A binder for this site has to cover exposed valines on a set of strands while satisfying the polar side chains and backbone groups around them. The target is an MSMEG_0570 family nitrogen starvation response protein from an unclassified Dyadobacter, and the binder is a nanobody.

Target: MPETYLKVQLPNDREEVIYSPSTIIKQYFEQASVMSLDDFQNNCSQALHHASNRVYERFGYECTSAMGELARVNGLVERIRKEAAEGARLEVVIVSMSE

Starting nanobody: QVQLQESGGGLVQPGGSLRLSCAASGSISSSDTVGWYRQAPGKQREPVAISVGSHDTGYAEPVKGRFTISRDNAQNKVYLQMNSLKPEDTAVYYCWLLDGLVYALSWGQGTQVTVSS

Backbone model:
């Protein structure tokens, strides 16, 4: 399956690239959009679990890269929340998706 | 909080062009992200284009190759050049700005674009 790289701008001028083993991640994000950090985390979780399930259905093994990437995303999000001022609105910009 | 005001909307025939402008009440810095959303009647707002920093841009699939976002930070302006317009592009277009320092998201009031023969 074609892999997908999701480029995002996180709070505090952080640019990140999220790996997905499947193009299914494109169903969970729109290029040029802005979304809350909570929605971003939720959509990443759904997308990467879905991608992992597609790998399992096709090849019979769990995709540790997808689950590892989700763990990395969760860590980034938690760090951002801990660093944020009280009452800050945390937004994520969906910059691009490429294969 | 920055206030945004769009202009340049109007009625145009299919295949035509329009240039939208968005004036900001305060400075736009290189750490800010700016963009455009649109909302057609009876539909949800949808993304159109973004400009991140000085050089990074992104576009929604329906407008790729036809629309170009640009910004003039010195003049506190954001632009959307719209070429090869289609009836499906008919919508109210909203400018937005995400302040990179204080995480404030500001929206403009919108400008109507109507593409019809």
């Amino acid at each position: 399956m074609p892999e997908t790289y999701l480029k995002v701008q996180l709070p505090n001028d952080r640019e990140e690239v999220i790996y997905s083993p499947s193009t299914i991640i494109k169903q969970y994000f729109e290029q040029a959009s802005v979304m809350s950090l909570d929605d971003f985390q939720n959509n990443c979780s759904q997308a990467l679990h879905h991608a992992s399930n597609r790998v399992y259905e096709r090849f019979g093994y769990e995709c540790t890269s997808a689950m590892g990437e989700l763990a990395r995303v969760n860590g980034l999000v938690e760090r951002i929340r801990k660093e944020a001022a009280e009452g800050a609105r945390l937004e994520v910009v969906i910059v691009s998706m490429s294969e | 909080q920055v206030q945004l005001q769009e202009s340049g909307g109007g009625l145009v025939q299919p295949g035509g062009s329009l240039r939208l402008s968005c004036a900001a009440s305060g400075s736009i810095s290189s750490s800010d992200t700016v963009g455009w959303y649109r909302q057609a009647p009876g539909k949800q707002r949808e993304p159109v284009a973004i400009s991140v920093g000085s050089h990074d841009t992104g576009y929604a699939e329906p407008v790729k190759g036809r629309f170009t976002i640009s910004r003039d930070n010195a003049q506190n302006k954001v632009y959307l050049q719209m070429n090869s317009l289609k009836p499906e592009d008919t919508a109210v277009y909203y400018c937005w700005l995400l302040d990179g320092l204080v995480y404030a998201l500001s929206w403009g009031q919108g400008t109507q674009v109507t593409v019809s023969s």

Nothing here is measured: structures and binding outcomes alike are computed. Numbering runs sequentially along each chain, without an antibody scheme. Each mutant is made from, and compared with, the incumbent, the best design so far.

Q: Binder Asp56, in CDR2, forms a salt bridge with target Lys7 but lies near the like-charged Glu15. Leu105, in CDR3, grazes target Arg89 and Glu91. Does D56W+L105H weaken the predicted interaction?

A: Yes, it weakens it greatly. No reliable pose emerges, so contacts cannot explain the loss.

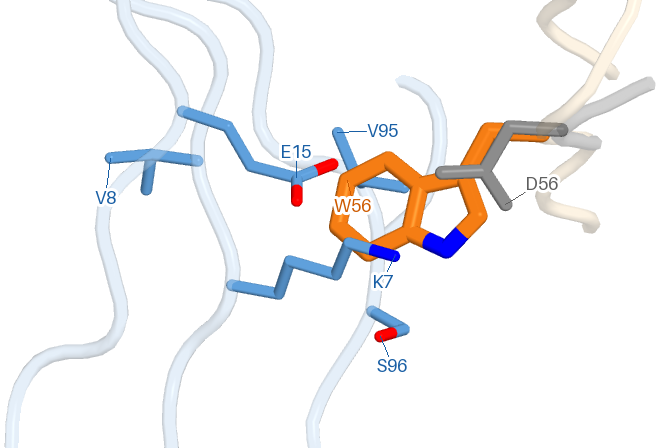
D56W is overlaid on the earlier pose near target Lys7, Glu15 and Val95, with the old side chain gray, the new orange and target residues blue. Only one of the repeated predictions is pictured each time, with dashes for its possible hydrogen bonds; the text counts only contacts that most of the models share.

Q: Binder Asp56 sits by target Lys7 and Glu15, and CDR2's Tyr59 hydrogen-bonds through its backbone to target Gln31. Is D56T+Y59F predicted to be a poorer binder than the incumbent?

A: No, a better one, and both mutations carry forward. Thr56 brushes target Lys7 and Val95, while Phe59 keeps the backbone bond. Relief from Glu15's repulsion may outweigh the lost salt bridge, though neither mutation is isolated.

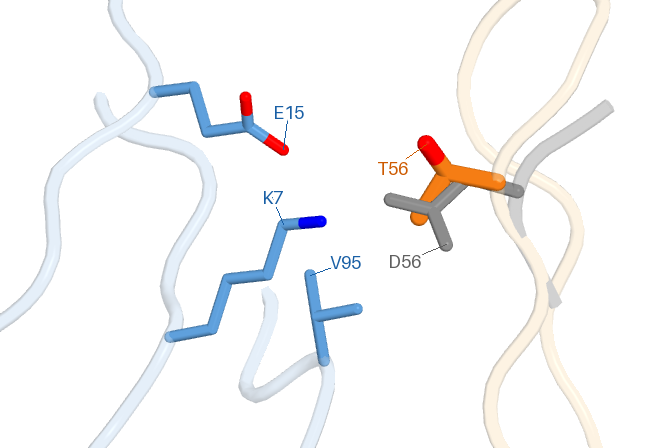
D56T is shown with target Lys7, Glu15 and Val95.

Q: In CDR1, Ser31 skims target Asp13, and the binder's own Val34 has no lasting target contact. Does S31L+V34M gain or lose predicted affinity?

A: It loses a great deal. The contacts at both positions are unchanged and offer no explanation.

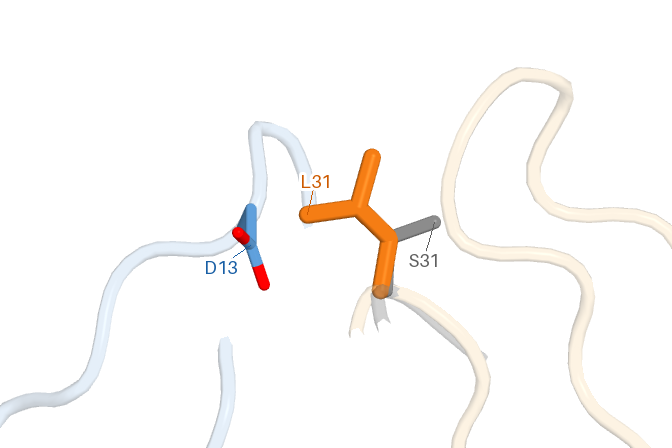
S31L is shown with target Asp13.

Q: Binder Ser31 lightly touches target Asp13, as binder Thr56 does target Lys7 and Val95. Suppose S31P+T56I were present. Would the nanobody be expected to become a poorer binder?

A: Yes, a poorer one. Pro31 still grazes Asp13, and Ile56 just reaches target Glu15 and Val95. Such faint contacts leave the cause unclear.

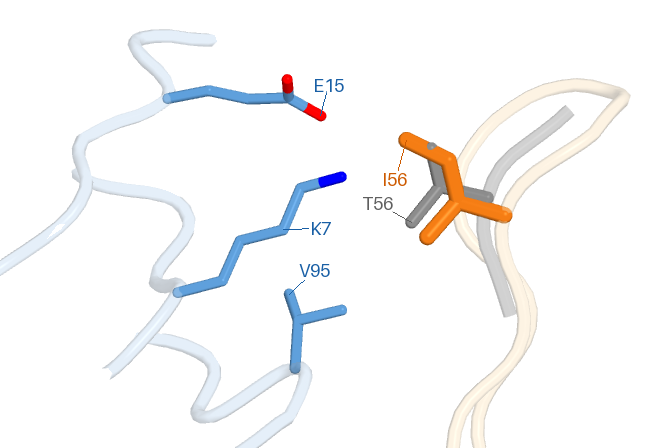
T56I is shown with target Lys7, Glu15 and Val95.

Q: CDR2's Ile50 rests against target Ala32, Val93 and Val95, and CDR3's Trp96 against target Val34 and Val93. Does I50R+W96V weaken the modelled interaction?

A: Yes, severely, and the mutant cannot be placed with confidence. Putting a charge on a nonpolar patch while removing a large ring probably disrupts the hydrophobic center.

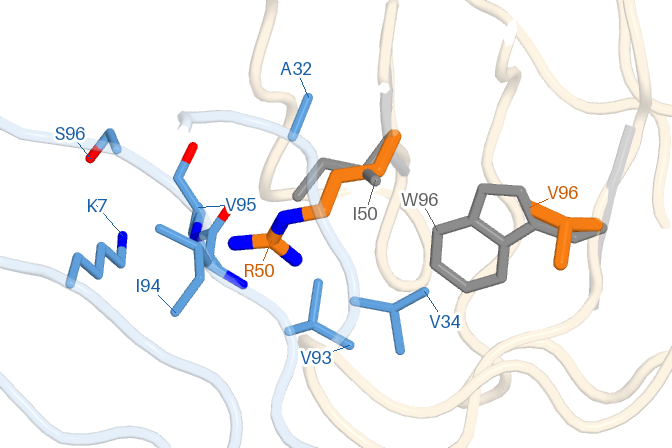
I50R+W96V is overlaid on the earlier pose near target Ala32, Val34, Val93 and Val95.

Q: CDR1's Thr33 lies against target Val93, while CDR2's Gly53 has no consistent partner. Is T33S+G53K a poorer binder in the prediction?

A: No, it is better and becomes the incumbent. Ser33 only brushes target Gln9 and Val93, but Lys53 forms a salt bridge with target Asp13. That charge pair plausibly helps, although the mutations arrive together.

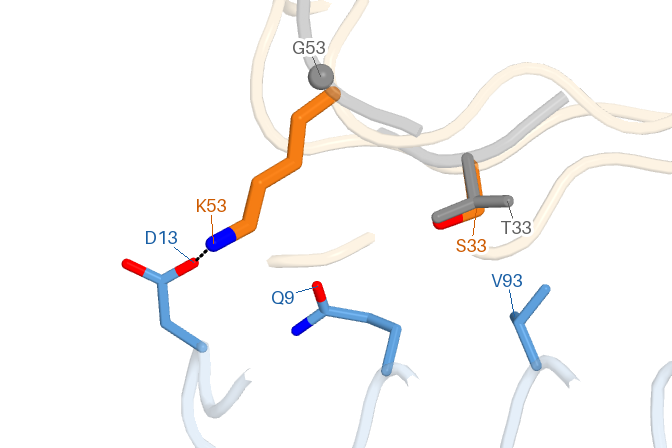
T33S+G53K is shown with target Gln9, Asp13 and Val93.

Q: CDR2's Gly58 grazes target Ala32 and Val95. CDR3's Tyr103 contacts target Pro11 and Arg89 and hydrogen-bonds to the Asn12 backbone. Explain whether G58S+Y103N gains or loses predicted affinity.

A: It gains, and both mutations are kept. Ser58 hydrogen-bonds to target Gln31 and the Val95 backbone. Asn103 meets target Pro11 and Glu91, bonding to the latter's backbone, and binder Leu105 now reaches target Val34. Compact polar side chains seem to suit these accessible backbone groups.

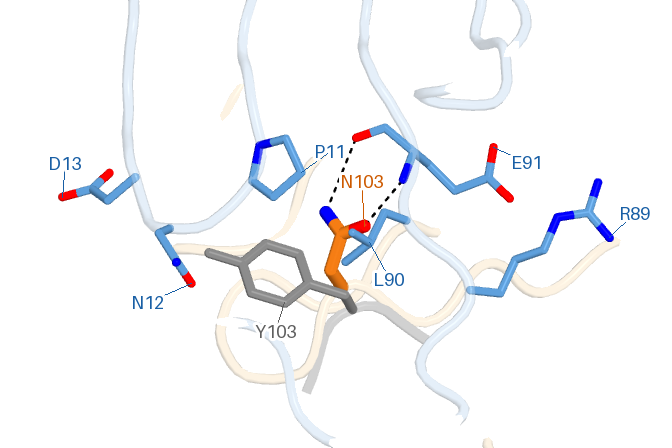
Y103N is shown with target Pro11, Asn12, Arg89 and Glu91.

Q: Binder Phe59 bonds through its backbone to target Gln31, and CDR3's Leu98 leans on target Glu91. Suppose F59L+L98F were present. Would predicted binding be poorer?

A: Yes, much poorer. Both contacts persist, but others rearrange. Binder Asn103 trades its Glu91 backbone bond for bonds to target Asn12, binder Val52 shifts from target Gln9 to Val95, and binder Leu105 leaves target Val34. The bulkier Phe98 may be displacing CDR3.

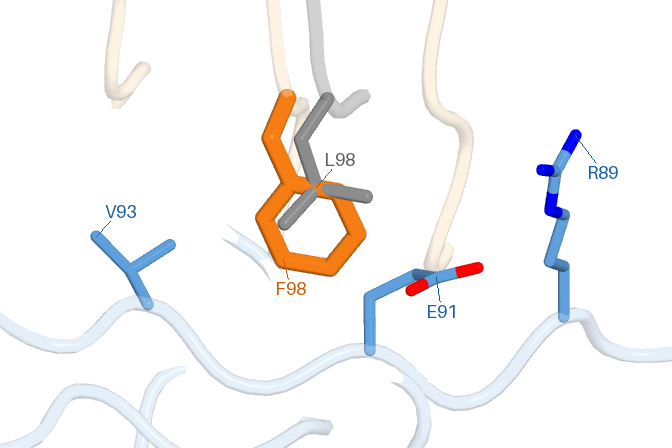
L98F is shown with target Arg89, Glu91 and Val93.

Q: Binder Ser58 bonds to target Gln31 and the Val95 backbone, and binder Leu105 covers target Val34 and Glu91. Does S58T+L105I weaken the computed interaction?

A: Yes, it weakens it. Those contacts survive, and Thr58 adds packing against target Ala32 and Val95. However, binder Ile50 exchanges target Val95 for Ser33, and binder Trp96 loses target Val93. Branching near the backbone may nudge the central packing aside.

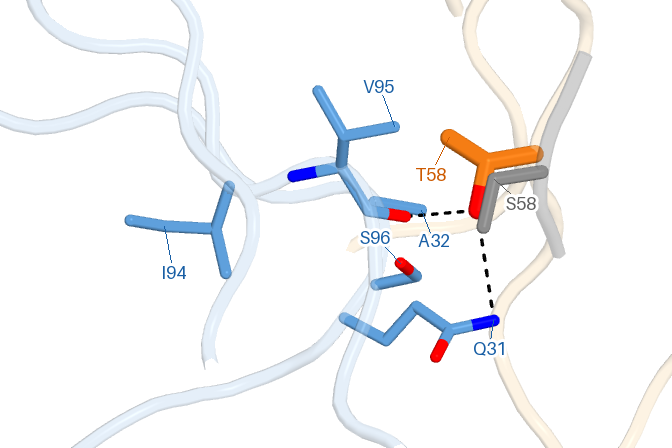
S58T is shown with target Gln31, Ala32 and Val95.

Q: Binder Thr56 skims target Val95, while binder Ser58 links target Gln31 and Val95. Is T56W+S58D expected to be a poorer binder than the incumbent?

A: Yes, a poorer binder. Trp56 spreads across target Lys7, Glu15 and Val95, but Asp58 keeps only the Gln31 bond. The added packing may not repay the missing backbone bond.

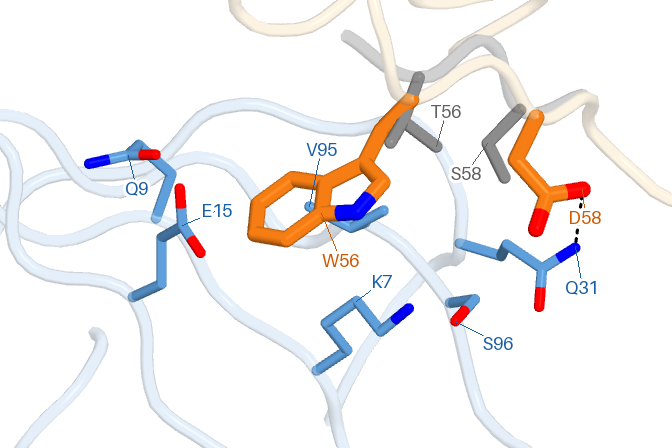
T56W+S58D is shown with target Lys7, Glu15, Gln31 and Val95.

Q: Binder Ser58 and the Phe59 backbone both bond to target Gln31, and the serine also holds target Val95. Explain whether S58D+F59Y gains or loses modelled affinity.

A: It loses affinity in the model. Tyr59 keeps its bond, while Asp58 bonds to and presses against Gln31 but again misses Val95. That backbone probably needs a hydrogen-bond donor, which charged aspartate lacks.

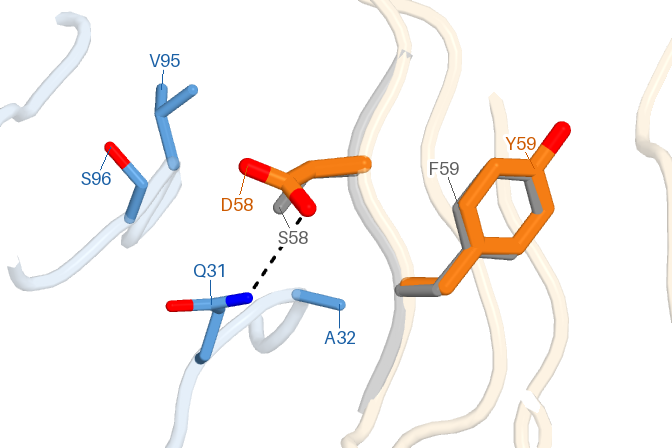
S58D+F59Y is shown with target Gln31, Ala32 and Val95.

Q: Binder Ser58 bridges target Gln31 and Val95, and binder Leu105 rests on target Val34 and Glu91. Suppose S58G+L105P were present. Would the nanobody be a poorer predicted binder?

A: Yes, far poorer. Gly58 loses both hydrogen bonds, and Pro105 retains only Glu91. Binder Phe59 also releases Gln31, and framework Trp107 leaves target Val34. Proline may distort CDR3, compounding the loss of the hydroxyl.

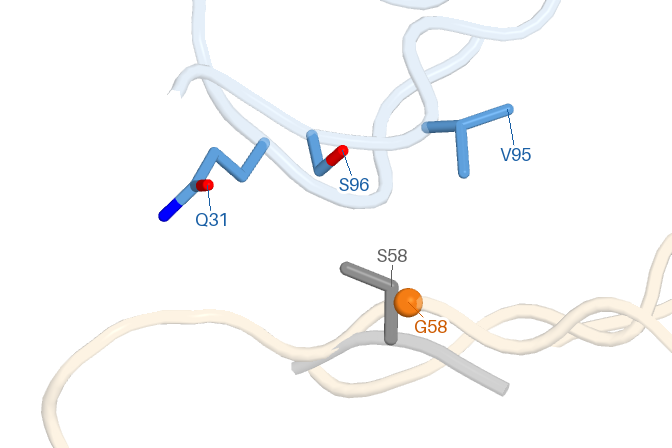
S58G is shown with target Gln31, Val95 and Ser96.

Q: Binder Ser58 bonds to target Gln31 and Val95, while binder Asn103 touches target Pro11 and bonds to the Glu91 backbone. Does S58I+N103L weaken the predicted interaction?

A: Yes, sharply. There is no trustworthy pose to inspect, but neither new side chain can hydrogen-bond, so both polar anchors are presumably lost.

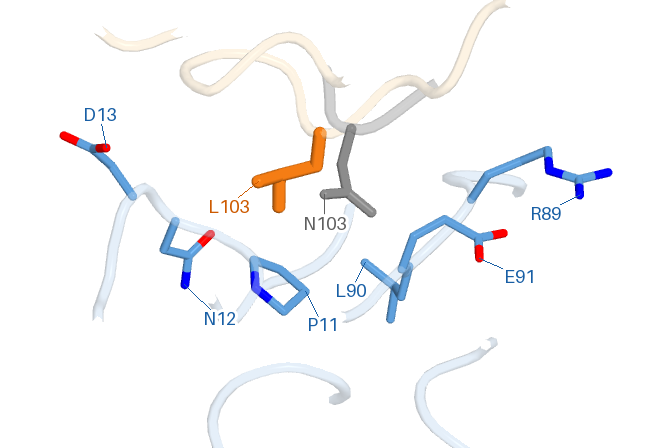
N103L is shown with target Pro11, Asn12 and Glu91.

Q: Binder Ser33 just reaches target Val93, and CDR2's Thr57 makes no regular contact. Is S33T+T57E computed to be a poorer binder?

A: No, a roughly equivalent one, and the incumbent stays. Thr33 regains its packing on Val93, and binder Asn103 adds a bond to the target Arg89 backbone. These gains may be offset as binder Ile50 loses target Val93 and Val95, and binder Val52 loses target Gln9.

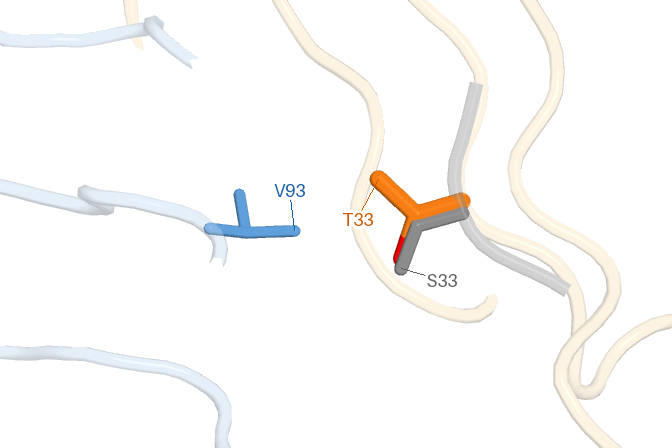
S33T is shown with target Val93.

Q: CDR2's Val52 sits against target Gln9, and binder Ser58 bonds to target Gln31 and Val95. Explain whether V52N+S58N gains or loses predicted affinity.

A: Neither; predicted affinity is about conserved, and the incumbent remains. Asn52 hydrogen-bonds to target Gln9 and Glu15 and touches Val95, while binder Trp96 loses target Val93. Asn58 preserves both of serine's bonds, probably because its amide can also donate.

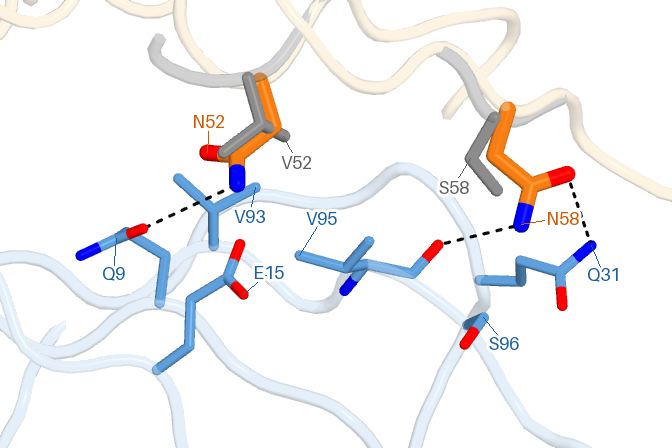
V52N+S58N is shown with target Gln9, Glu15, Gln31 and Val95.

Q: Binder Thr56 grazes target Val95, and binder Leu105 covers target Val34 and Glu91. Suppose T56L+L105T were present. Would modelled binding be poorer?

A: Yes, by a wide margin. Leu56 merely brushes target Lys7 and Val95, while Thr105 loses Val34 and hardly reaches Glu91. Binder Asn103 switches its bond from the backbone of target Glu91 to that of Arg89. Threonine may be too short and polar to replace leucine here.

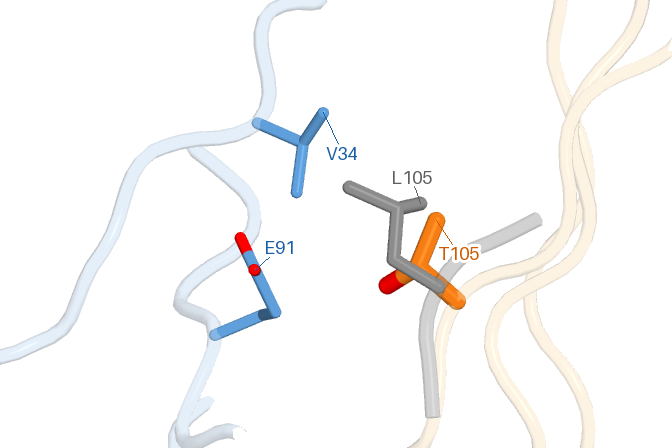
L105T is shown with target Val34 and Glu91.

The best design carries T33S+G53K+D56T+G58S+Y59F+Y103N and is predicted to bind far better than the start.

Final nanobody: QVQLQESGGGLVQPGGSLRLSCAASGSISSSDSVGWYRQAPGKQREPVAISVKSHTTSFAEPVKGRFTISRDNAQNKVYLQMNSLKPEDTAVYYCWLLDGLVNALSWGQGTQVTVSS

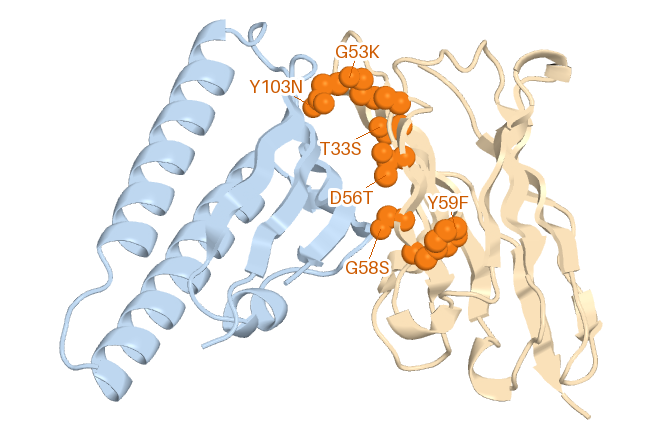
The final complex shows the target in pale blue and the binder in pale orange, with side chains that differ from the start as orange spheres.

The predictions favor a hydrophobic center, with binder Ile50, Trp96 and Leu105 covering target Val34, Val93 and Val95. Framework Tyr37, Pro47 and Trp107 add packing around target residues 30 to 34, and binder Leu98 rests on target Glu91.

Around that center, they favor designs with matched polar groups: lysine at binder position 53 facing target Asp13, a small donor such as serine or asparagine at 58 for target Gln31 and the Val95 backbone, and asparagine at 103 for the target Glu91 backbone. A small neutral threonine appears to suit position 56.

Because the mutations come in pairs, single-position lessons remain inferences. With that caution, the predictions argue against charge or lost bulk in the center, large hydrophobic residues at 56, aspartate or isoleucine at 58, an aromatic ring at 98, and replacing leucine at 105.